Q: How does a binder grip a surface where exposed hydrocarbon and loop backbone lie among charged side chains? That is the problem at this site on ferredoxin, and the binder is a nanobody.

The target sequence is: MLVVTLQRDKCIGCNYCAELCPELFRMSKKDGKTVLLKSRDRKGFHTINTNEIHTYEAEQAKKACPVNIISVKTV

The starting nanobody is: EVQLVESGGGLVQPGRSLTLSCAASGFTVSDYVMGWYRQAPGKQRELVAAIFRGRTAYADSVKGRFTISRDNAKNSIYLQMNSLRPEDTALYYCAAWDKSRLGYYWGQGTQVTVSS

Modelled complex:
């Protein structure tokens, strides 16, 4: 099981995570910040449990984030 | 050739202010995610503030006290540091994010020491 977390309020709007992992991340046209698709928001931490098939792309999105607001963990 | 040159560090008392400057050459700062990072002895380098196209982000520990800004005409970024605390003592680095390398270009750093 892959757990991905995003602190969306800290997003700088560079679009890199959505380019590298489009299955999990999309850019909002409303505020220009990334959205972690199908995630649950708890106090600004957006979290999804998803398939491990996304691990490589999710790790690339984490690495490419200039503000380090993406967490990727396999459980 | 990409260069980032920081200035403005020093020794200050708690509660005082400093302004850090970073002059960039070899690229245009408005085209890149620019940021300030810091590293205290024995700790990992951490993000302090970042700026991109009118958006800013701050570490929780500095929010409300530090302000990042950009001057496109001078191809420079700044960090205004107010209400300095001893835990802000660190080597402060200017950084430019290079998406193609998935990494930063770094300046040499400027030391900020907050002590009585």
């Amino acid at each position: 099981m892959l757990v991905v977390t995003l602190q969306r309020d800290k997003c700088i709007g560079c679009n890199y995570c959505a380019e590298l992992c489009p299955e999990l991340f999309r850019m909002s046209k409303k505020d220009g910040k990334t959205v972690l698709l199908k995630s649950r928001d708890r106090k600004g931490f957006h979290t999804i449990n998803t398939n491990e098939i996304h691990t490589y792309e999710a790790e690339q999105a984490k690495k490419a984030c200039p503000v380090n607001i993406i967490s990727v963990k396999t459980v | 050739e990409v260069q980032l040159v920081e200035s403005g560090g020093g020794l200050v008392q708690p509660g005082r202010s400093l302004t850090l400057s970073c002059a960039a050459s070899g690229f245009t700062v408005s085209d890149y995610v620019m940021g300030w990072y810091r590293q205290a002895p024995g700790k990992q380098r951490e993000l302090v503030a970042a700026i991109f196209r009118g958006r800013t982000a701050y570490a929780d520990s500095v929010k409300g006290r530090f302000t990042i800004s950009r001057d496109n005409a001078k191809n420079s970024i700044y960090l205004q540091m107010n209400s300095l605390r001893p835990e802000d003592t660190a080597l402060y680095y200017c950084a430019a994010w290079d998406k193609s390398r998935l990494g930063y270009y770094w300046g040499q750093g400027t030391q900020v020491t907050v002590s009585s």

A: It has to cover nonpolar patches while leaving charges paired or in water. All structures here are modeled, so every effect on binding is a prediction too. Numbering runs sequentially along each chain, without an antibody scheme.

At the start, the binder's Val33, Trp97 and Tyr104 gather around target Pro66, whose backbone hydrogen-bonds with binder Tyr37 and Tyr104. Binder Phe52 covers the target loop from Ile12 to Cys14, while binder Asp60 and Lys99 form salt bridges with target Lys10 and Glu19, respectively. Each mutant is compared with the parent sequence, meaning the best design so far.

Q: What does K99M in CDR3 do?

A: It is predicted to leave binding about the same. Lys99 lies against target Tyr16 and pairs with Glu19. Methionine keeps Tyr16 and trades the salt bridge for contact with target Leu20 and Ala64, apparently an even exchange. The parent sequence stays.

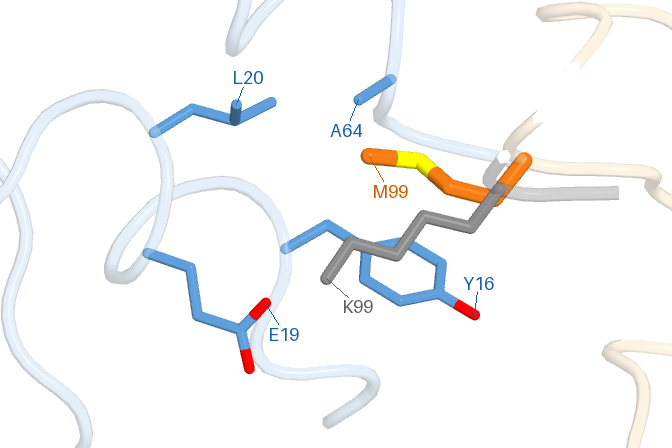
K99M is shown with the old side chain gray, the new one orange, and target Tyr16, Glu19, Leu20 and Ala64 blue. Here and below, any dashes link polar atoms that lie close in one sampled model; the description keeps to bonds found in a majority of the models.

Q: And V33L, in CDR1?

A: This mutation is predicted to diminish binding. Val33 rests against target Pro66, but with leucine the nanobody cannot be placed reliably, so there are no new contacts to read. A longer side chain may not fit there.

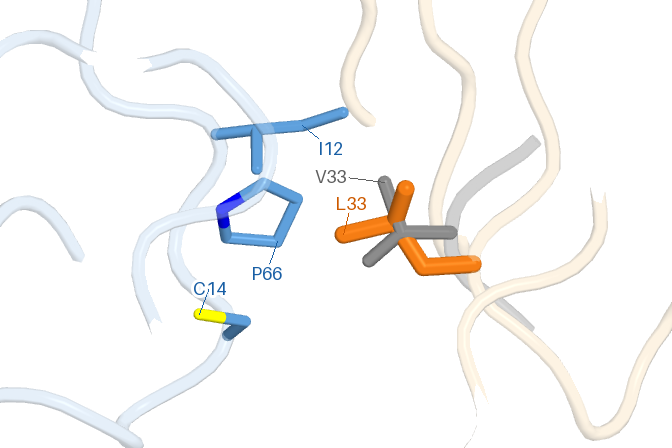
V33L is shown beside target Ile12, Cys14 and Pro66.

Q: What about F52Y, R55G and Y58D together in CDR2?

A: Predicted binding hardly changes. Tyr52 covers target Ile12, Gly13 and Cys14 as phenylalanine does. Arg55 meets target Ile12 and Gly32 and hydrogen-bonds to the Asp31 backbone, whereas glycine only grazes Ile12. Binder position 58 has no lasting contact either way. The arginine's hydrogen bond looks dispensable, though the mutations could offset one another.

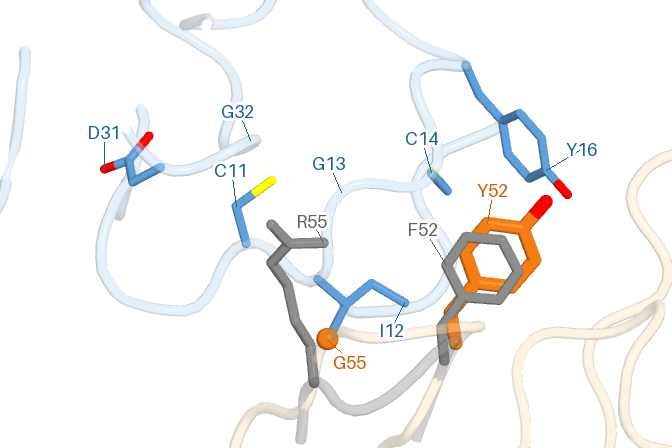
F52Y and R55G appear with target residues including Ile12, Cys14, Asp31 and Gly32.

Q: Suppose F52Y comes with L102V and Y104R in CDR3.

A: Binding is again predicted to hold level. Tyr52 keeps the loop contacts, and Val102 reaches target Lys63 as well as Ala64. Arg104 gives up the tyrosine's hydrogen bond and packing with target Pro66, merely brushing Asn68. Elsewhere, binder Trp97 loses target Lys63 and Ala64, while binder Arg55 gains target Lys33. Gains and losses may cancel, and none of these mutations is kept.

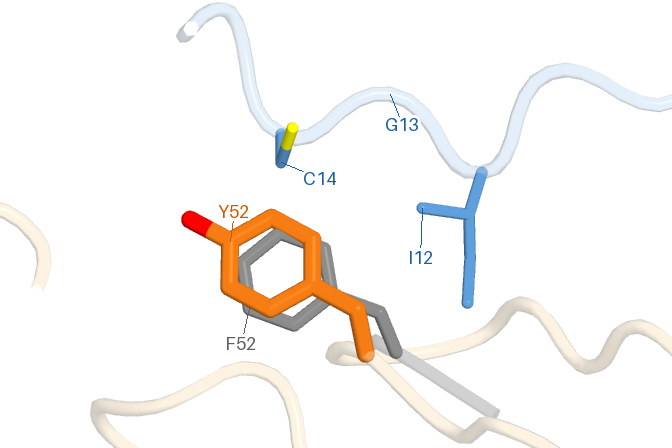
F52Y is shown against target Ile12, Gly13 and Cys14.

Q: How does A50Y in CDR2 fare with L102F and Y104G?

A: The combination is predicted to diminish binding, and it yields no dependable arrangement of the complex. Ala50 lies just within reach of target Ile12 and Val67, so tyrosine could crowd them. Phenylalanine adds bulk near target Ala64, and glycine removes the ring that meets Pro66. No single mutation can be blamed.

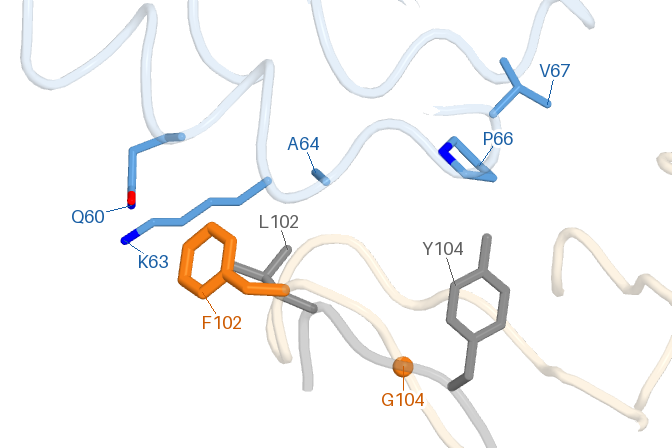
L102F and Y104G appear with target Gln60, Lys63, Ala64, Pro66 and Val67.

Q: What happens with V33I, R55H and K99M?

A: Diminished binding is the prediction, with the mutant's placement too uncertain to describe. K99M alone is neutral, which points toward the other mutations. Isoleucine beside target Pro66 is a plausible cause, given the leucine result, but this mutant does not isolate it.

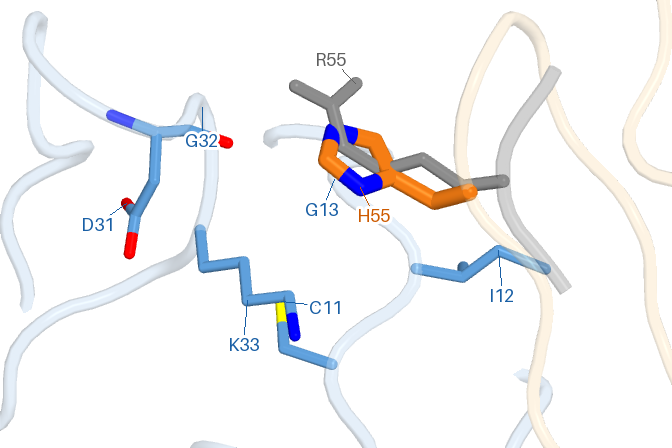
R55H is shown near target Ile12, Asp31, Gly32 and Lys33.

Q: And R55A by itself?

A: It is predicted to make little difference to binding. Alanine still touches target Ile12 but loses Gly32 and the hydrogen bond to the Asp31 backbone. Those contacts seem to add little, perhaps because immobilizing a flexible arginine costs about as much as they return. The parent sequence is unchanged.

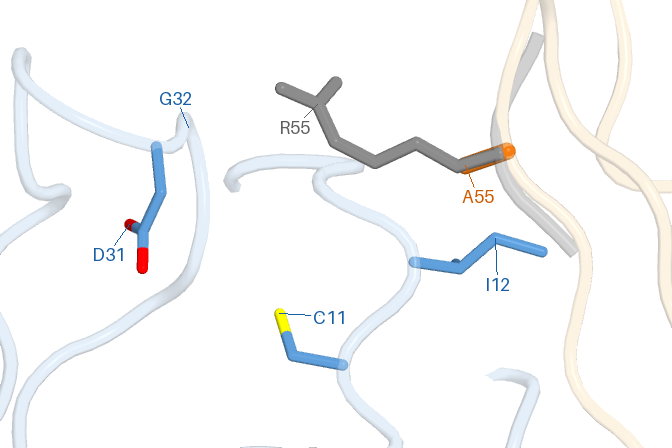
R55A appears with target Cys11, Ile12, Asp31 and Gly32.

Q: What does an aromatic ring do in V33Y?

A: It is predicted to diminish binding. Valine's contact with target Pro66 gives way to a complex with no well-defined geometry. As with leucine, the likely inference is that there is little spare room here.

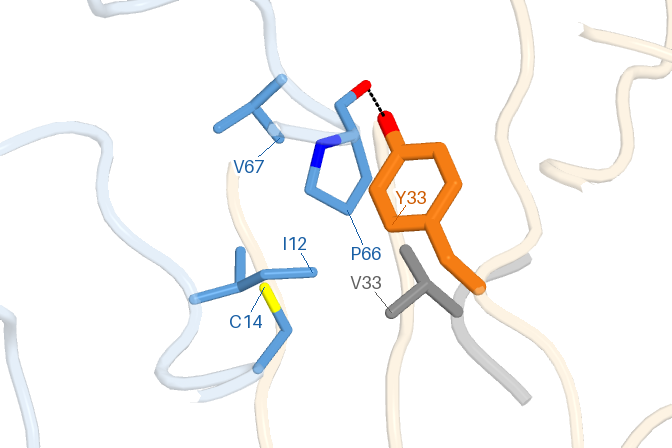
V33Y is shown among target Ile12, Cys14, Pro66 and Val67.

Q: How about W97D in CDR3?

A: Aspartate there is predicted to diminish binding. Trp97 spans target Tyr16, Lys63, Ala64 and Pro66, and without it the nanobody finds no clear position. A small carboxylate presumably cannot replace that broad nonpolar face, and it is costly to pull out of water.

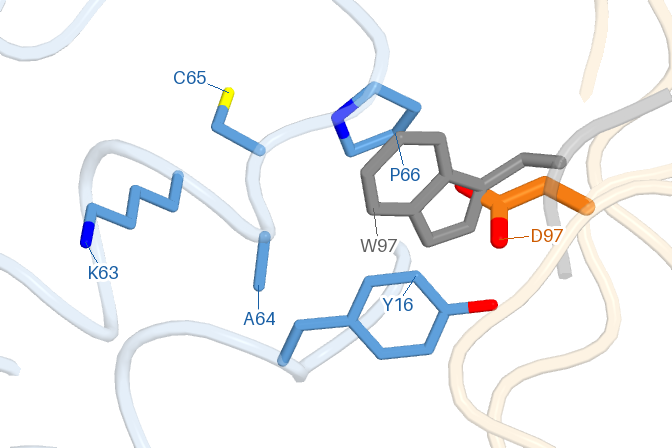
W97D appears with target Tyr16 and the stretch from Lys63 to Pro66.

Q: What comes of A57V in CDR2?

A: This mutation is predicted to boost binding. Ala57 only skims target Lys10, Ile12 and Val67, while valine sits against Lys10 and Ile12, its extra methyl groups probably filling a gap. Binder Trp97 also gains target Cys65 and loses Lys63, and binder Tyr37 loses its hydrogen bond to target Pro66. A57V joins the parent sequence.

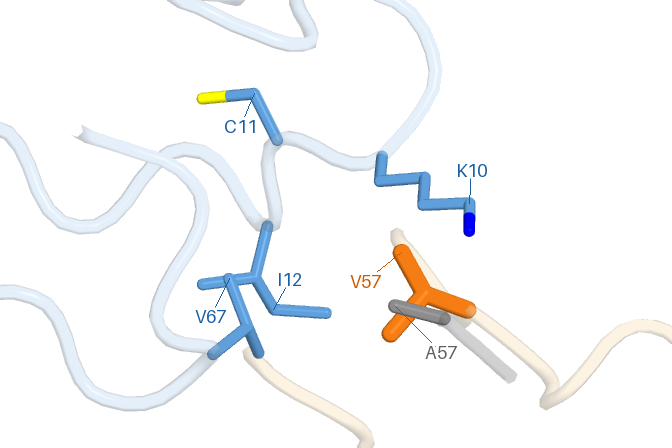
A57V is shown beside target Lys10, Cys11, Ile12 and Val67.

Q: On that background, what do T56L in CDR2, L102D and Y104I do?

A: Together they are predicted to diminish binding. In the parent sequence, Thr56 grazes target Ile12, Leu102 lies against target Lys63 and Ala64, and Tyr104 holds target Pro66. None of the replacements keeps a consistent contact. Binder Tyr37 regains its hydrogen bond to the Pro66 backbone, but that apparently does not cover the losses.

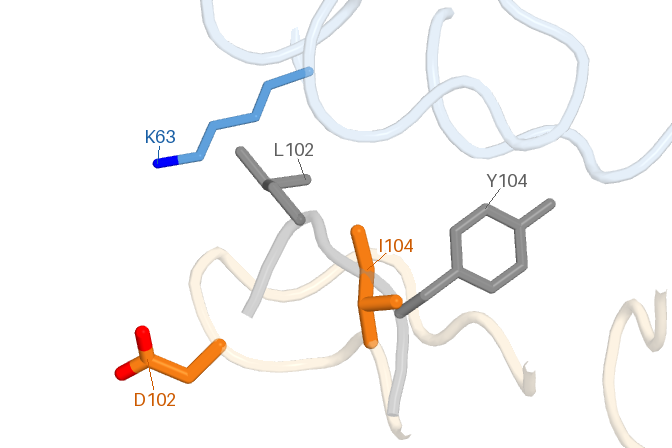
L102D and Y104I appear near target Lys63, with the old binder laid onto the new pose.

Q: And A50I and I51Y in CDR2, combined with W97I?

A: This mutant is predicted to diminish binding sharply, and no trustworthy complex emerges. Binder Ala50 and Ile51, both at the fringe of target Ile12, become larger, while position 97 loses the ring covering target Tyr16, Ala64, Cys65 and Pro66. Crowding and lost coverage may both contribute, in unknown shares.

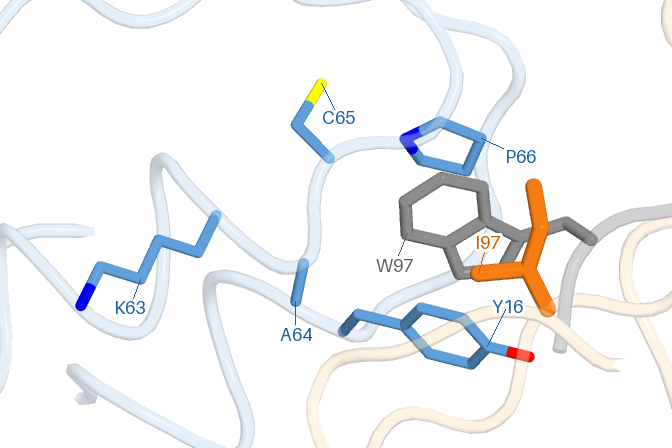
W97I is shown with target Tyr16, Lys63, Ala64, Cys65 and Pro66.

Q: What if position 33 shrinks, with V33A?

A: Binding is predicted to diminish greatly. Val33 now touches both Ile12 and Pro66 of the target, and the alanine mutant has no settled placement. Since larger residues also fare poorly, valine seems to match the space between these target loops.

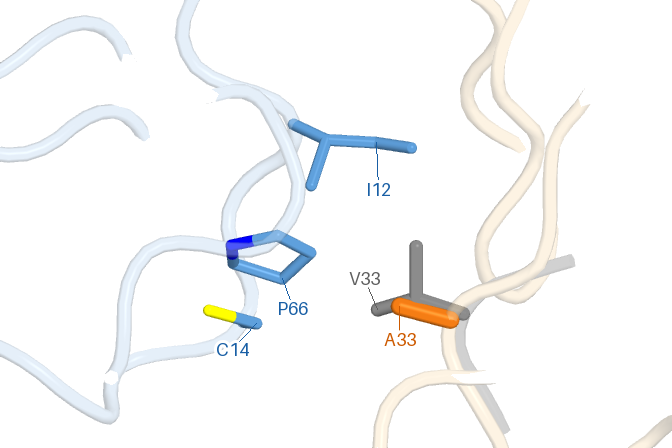
V33A appears with target Ile12, Cys14 and Pro66.

Q: What does L102D do alone?

A: It is predicted to diminish binding. Aspartate stays against target Lys63 and even forms a salt bridge with it, but loses leucine's contact with Ala64. An exposed ion pair competes with water and may not repay the lost nonpolar contact. Valine, tolerated in an earlier combination, keeps that contact.

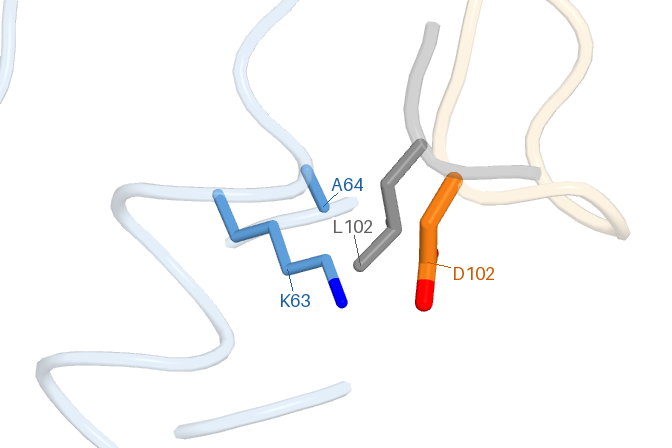
L102D is shown beside target Lys63 and Ala64.

Q: And F52Y alone?

A: No real change in binding is predicted. Either ring covers target Ile12, Gly13 and Cys14, and the hydroxyl finds no new partner, so the shared ring probably does the work. Phe52 stays.

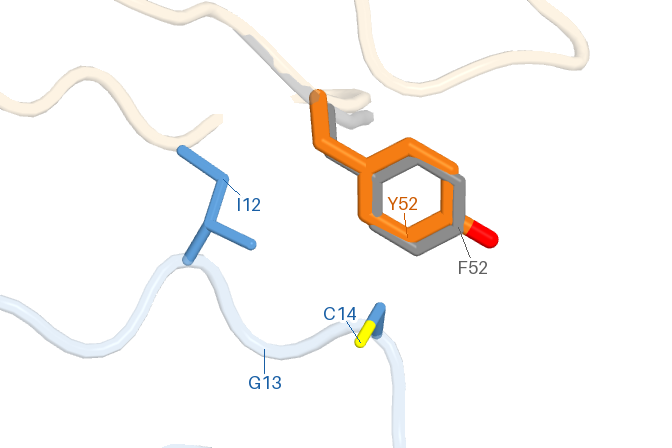
F52Y appears alongside target Ile12, Gly13 and Cys14.

Q: How does K99Y turn out?

A: Tyrosine is predicted to boost binding, and it enters the parent sequence. It gives up the salt bridge to target Glu19, keeps Tyr16 and adds Leu20 and Ala64, while binder Arg55 gains target Lys33. Methionine at 99 reaches the same residues without benefit, so the partners alone do not explain the result. A broad, rigid ring may fit them more closely.

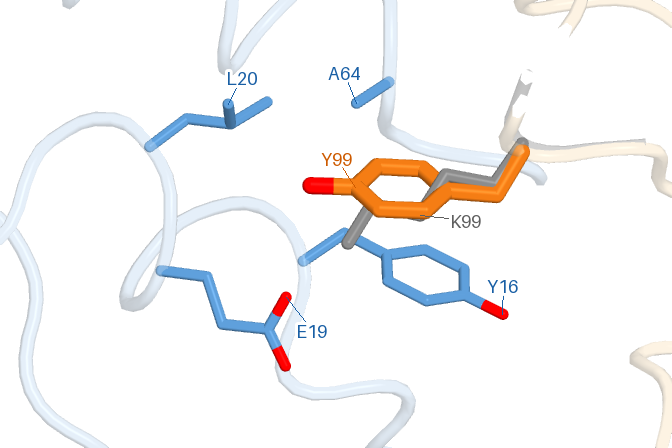
K99Y is shown with target Tyr16, Glu19, Leu20 and Ala64.

Q: What is the effect of A50E?

A: Glutamate is predicted to diminish binding steeply, so the parent sequence keeps alanine. Ala50 lightly touches target Ile12 and Val67, whereas the mutant cannot be positioned with any certainty. A larger, charged side chain probably suits neither the space nor the chemistry beside these two nonpolar residues.

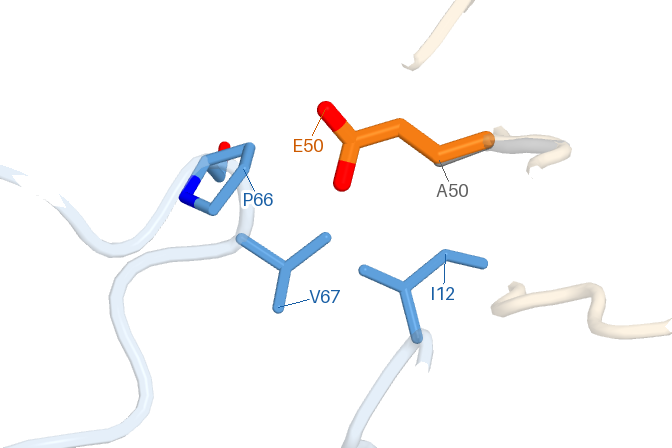
A50E appears with target Ile12, Pro66 and Val67, with the mutant laid onto the earlier design's pose.

Q: What about R55L, T56I and Y99R together?

A: They are predicted to boost binding, and all are carried forward. Leu55 keeps target Ile12 and Lys33 but drops the hydrogen bond to Asp31. Ile56, like threonine, only brushes target Ile12. Arg99 retains target Tyr16, leaves Leu20 and Ala64, and restores the Glu19 salt bridge. Its flat, charged end may combine packing with ion pairing, or a more nonpolar CDR2 may suit Ile12, but the credit cannot be divided.

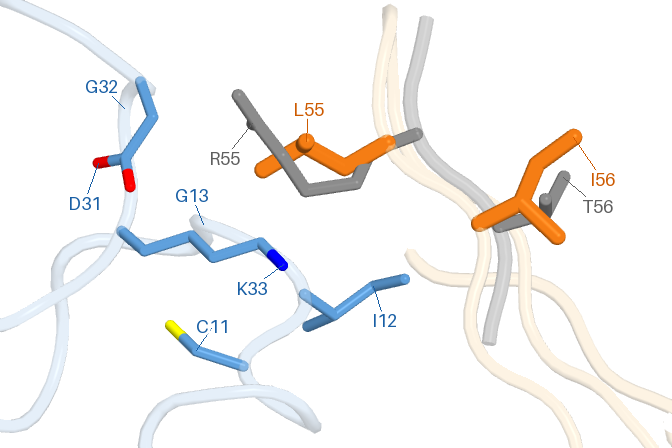
R55L and T56I are shown with target residues including Ile12, Asp31, Gly32 and Lys33.

Q: Which design comes out best?

A: That last mutant does, carrying R55L, T56I, A57V and K99R relative to the start. It is predicted to bind far better than the starting nanobody, and its interface is modeled with confidence.

Its sequence is: EVQLVESGGGLVQPGRSLTLSCAASGFTVSDYVMGWYRQAPGKQRELVAAIFRGLIVYADSVKGRFTISRDNAKNSIYLQMNSLRPEDTALYYCAAWDRSRLGYYWGQGTQVTVSS

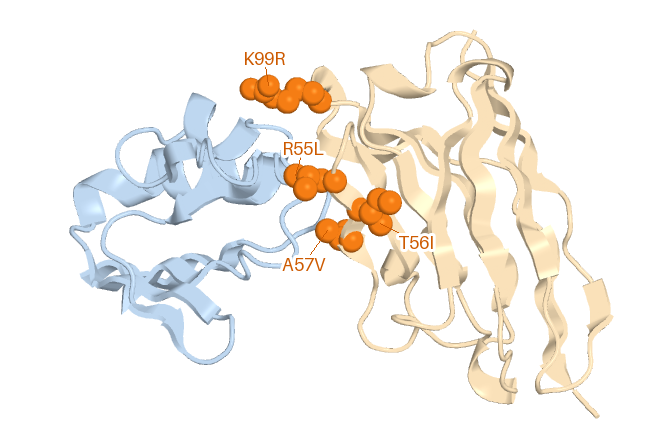
The whole final complex is shown with the target pale blue, the binder pale orange, and the side chains that differ from the start as orange spheres.

Q: So what does this target want from a binder?

A: The predictions favor closely fitted nonpolar cover over target Ile12 and Pro66. On the binder, that means valine at 33 between them, phenylalanine or tyrosine at 52 along the Ile12 loop, valine at 57 against target Lys10 and Ile12, and tryptophan at 97 across target Ala64 to Pro66. Binder Leu47, Leu102 and Tyr104 extend that cover, although arginine at 104 is tolerated in one combination.

The edges allow more choice. Binder position 55 does not seem to need its hydrogen bond. At 99, beside target Tyr16, tyrosine is favored over lysine, and arginine paired with target Glu19 belongs to the best combination, which also keeps binder Asp60 paired with target Lys10.

The predictions argue against making binder position 33 larger or smaller, and against acidic side chains at 50, 97 or 102, even where a salt bridge can form. Bulk at 50 also looks unfavorable, though tyrosine and isoleucine appear there only alongside other mutations.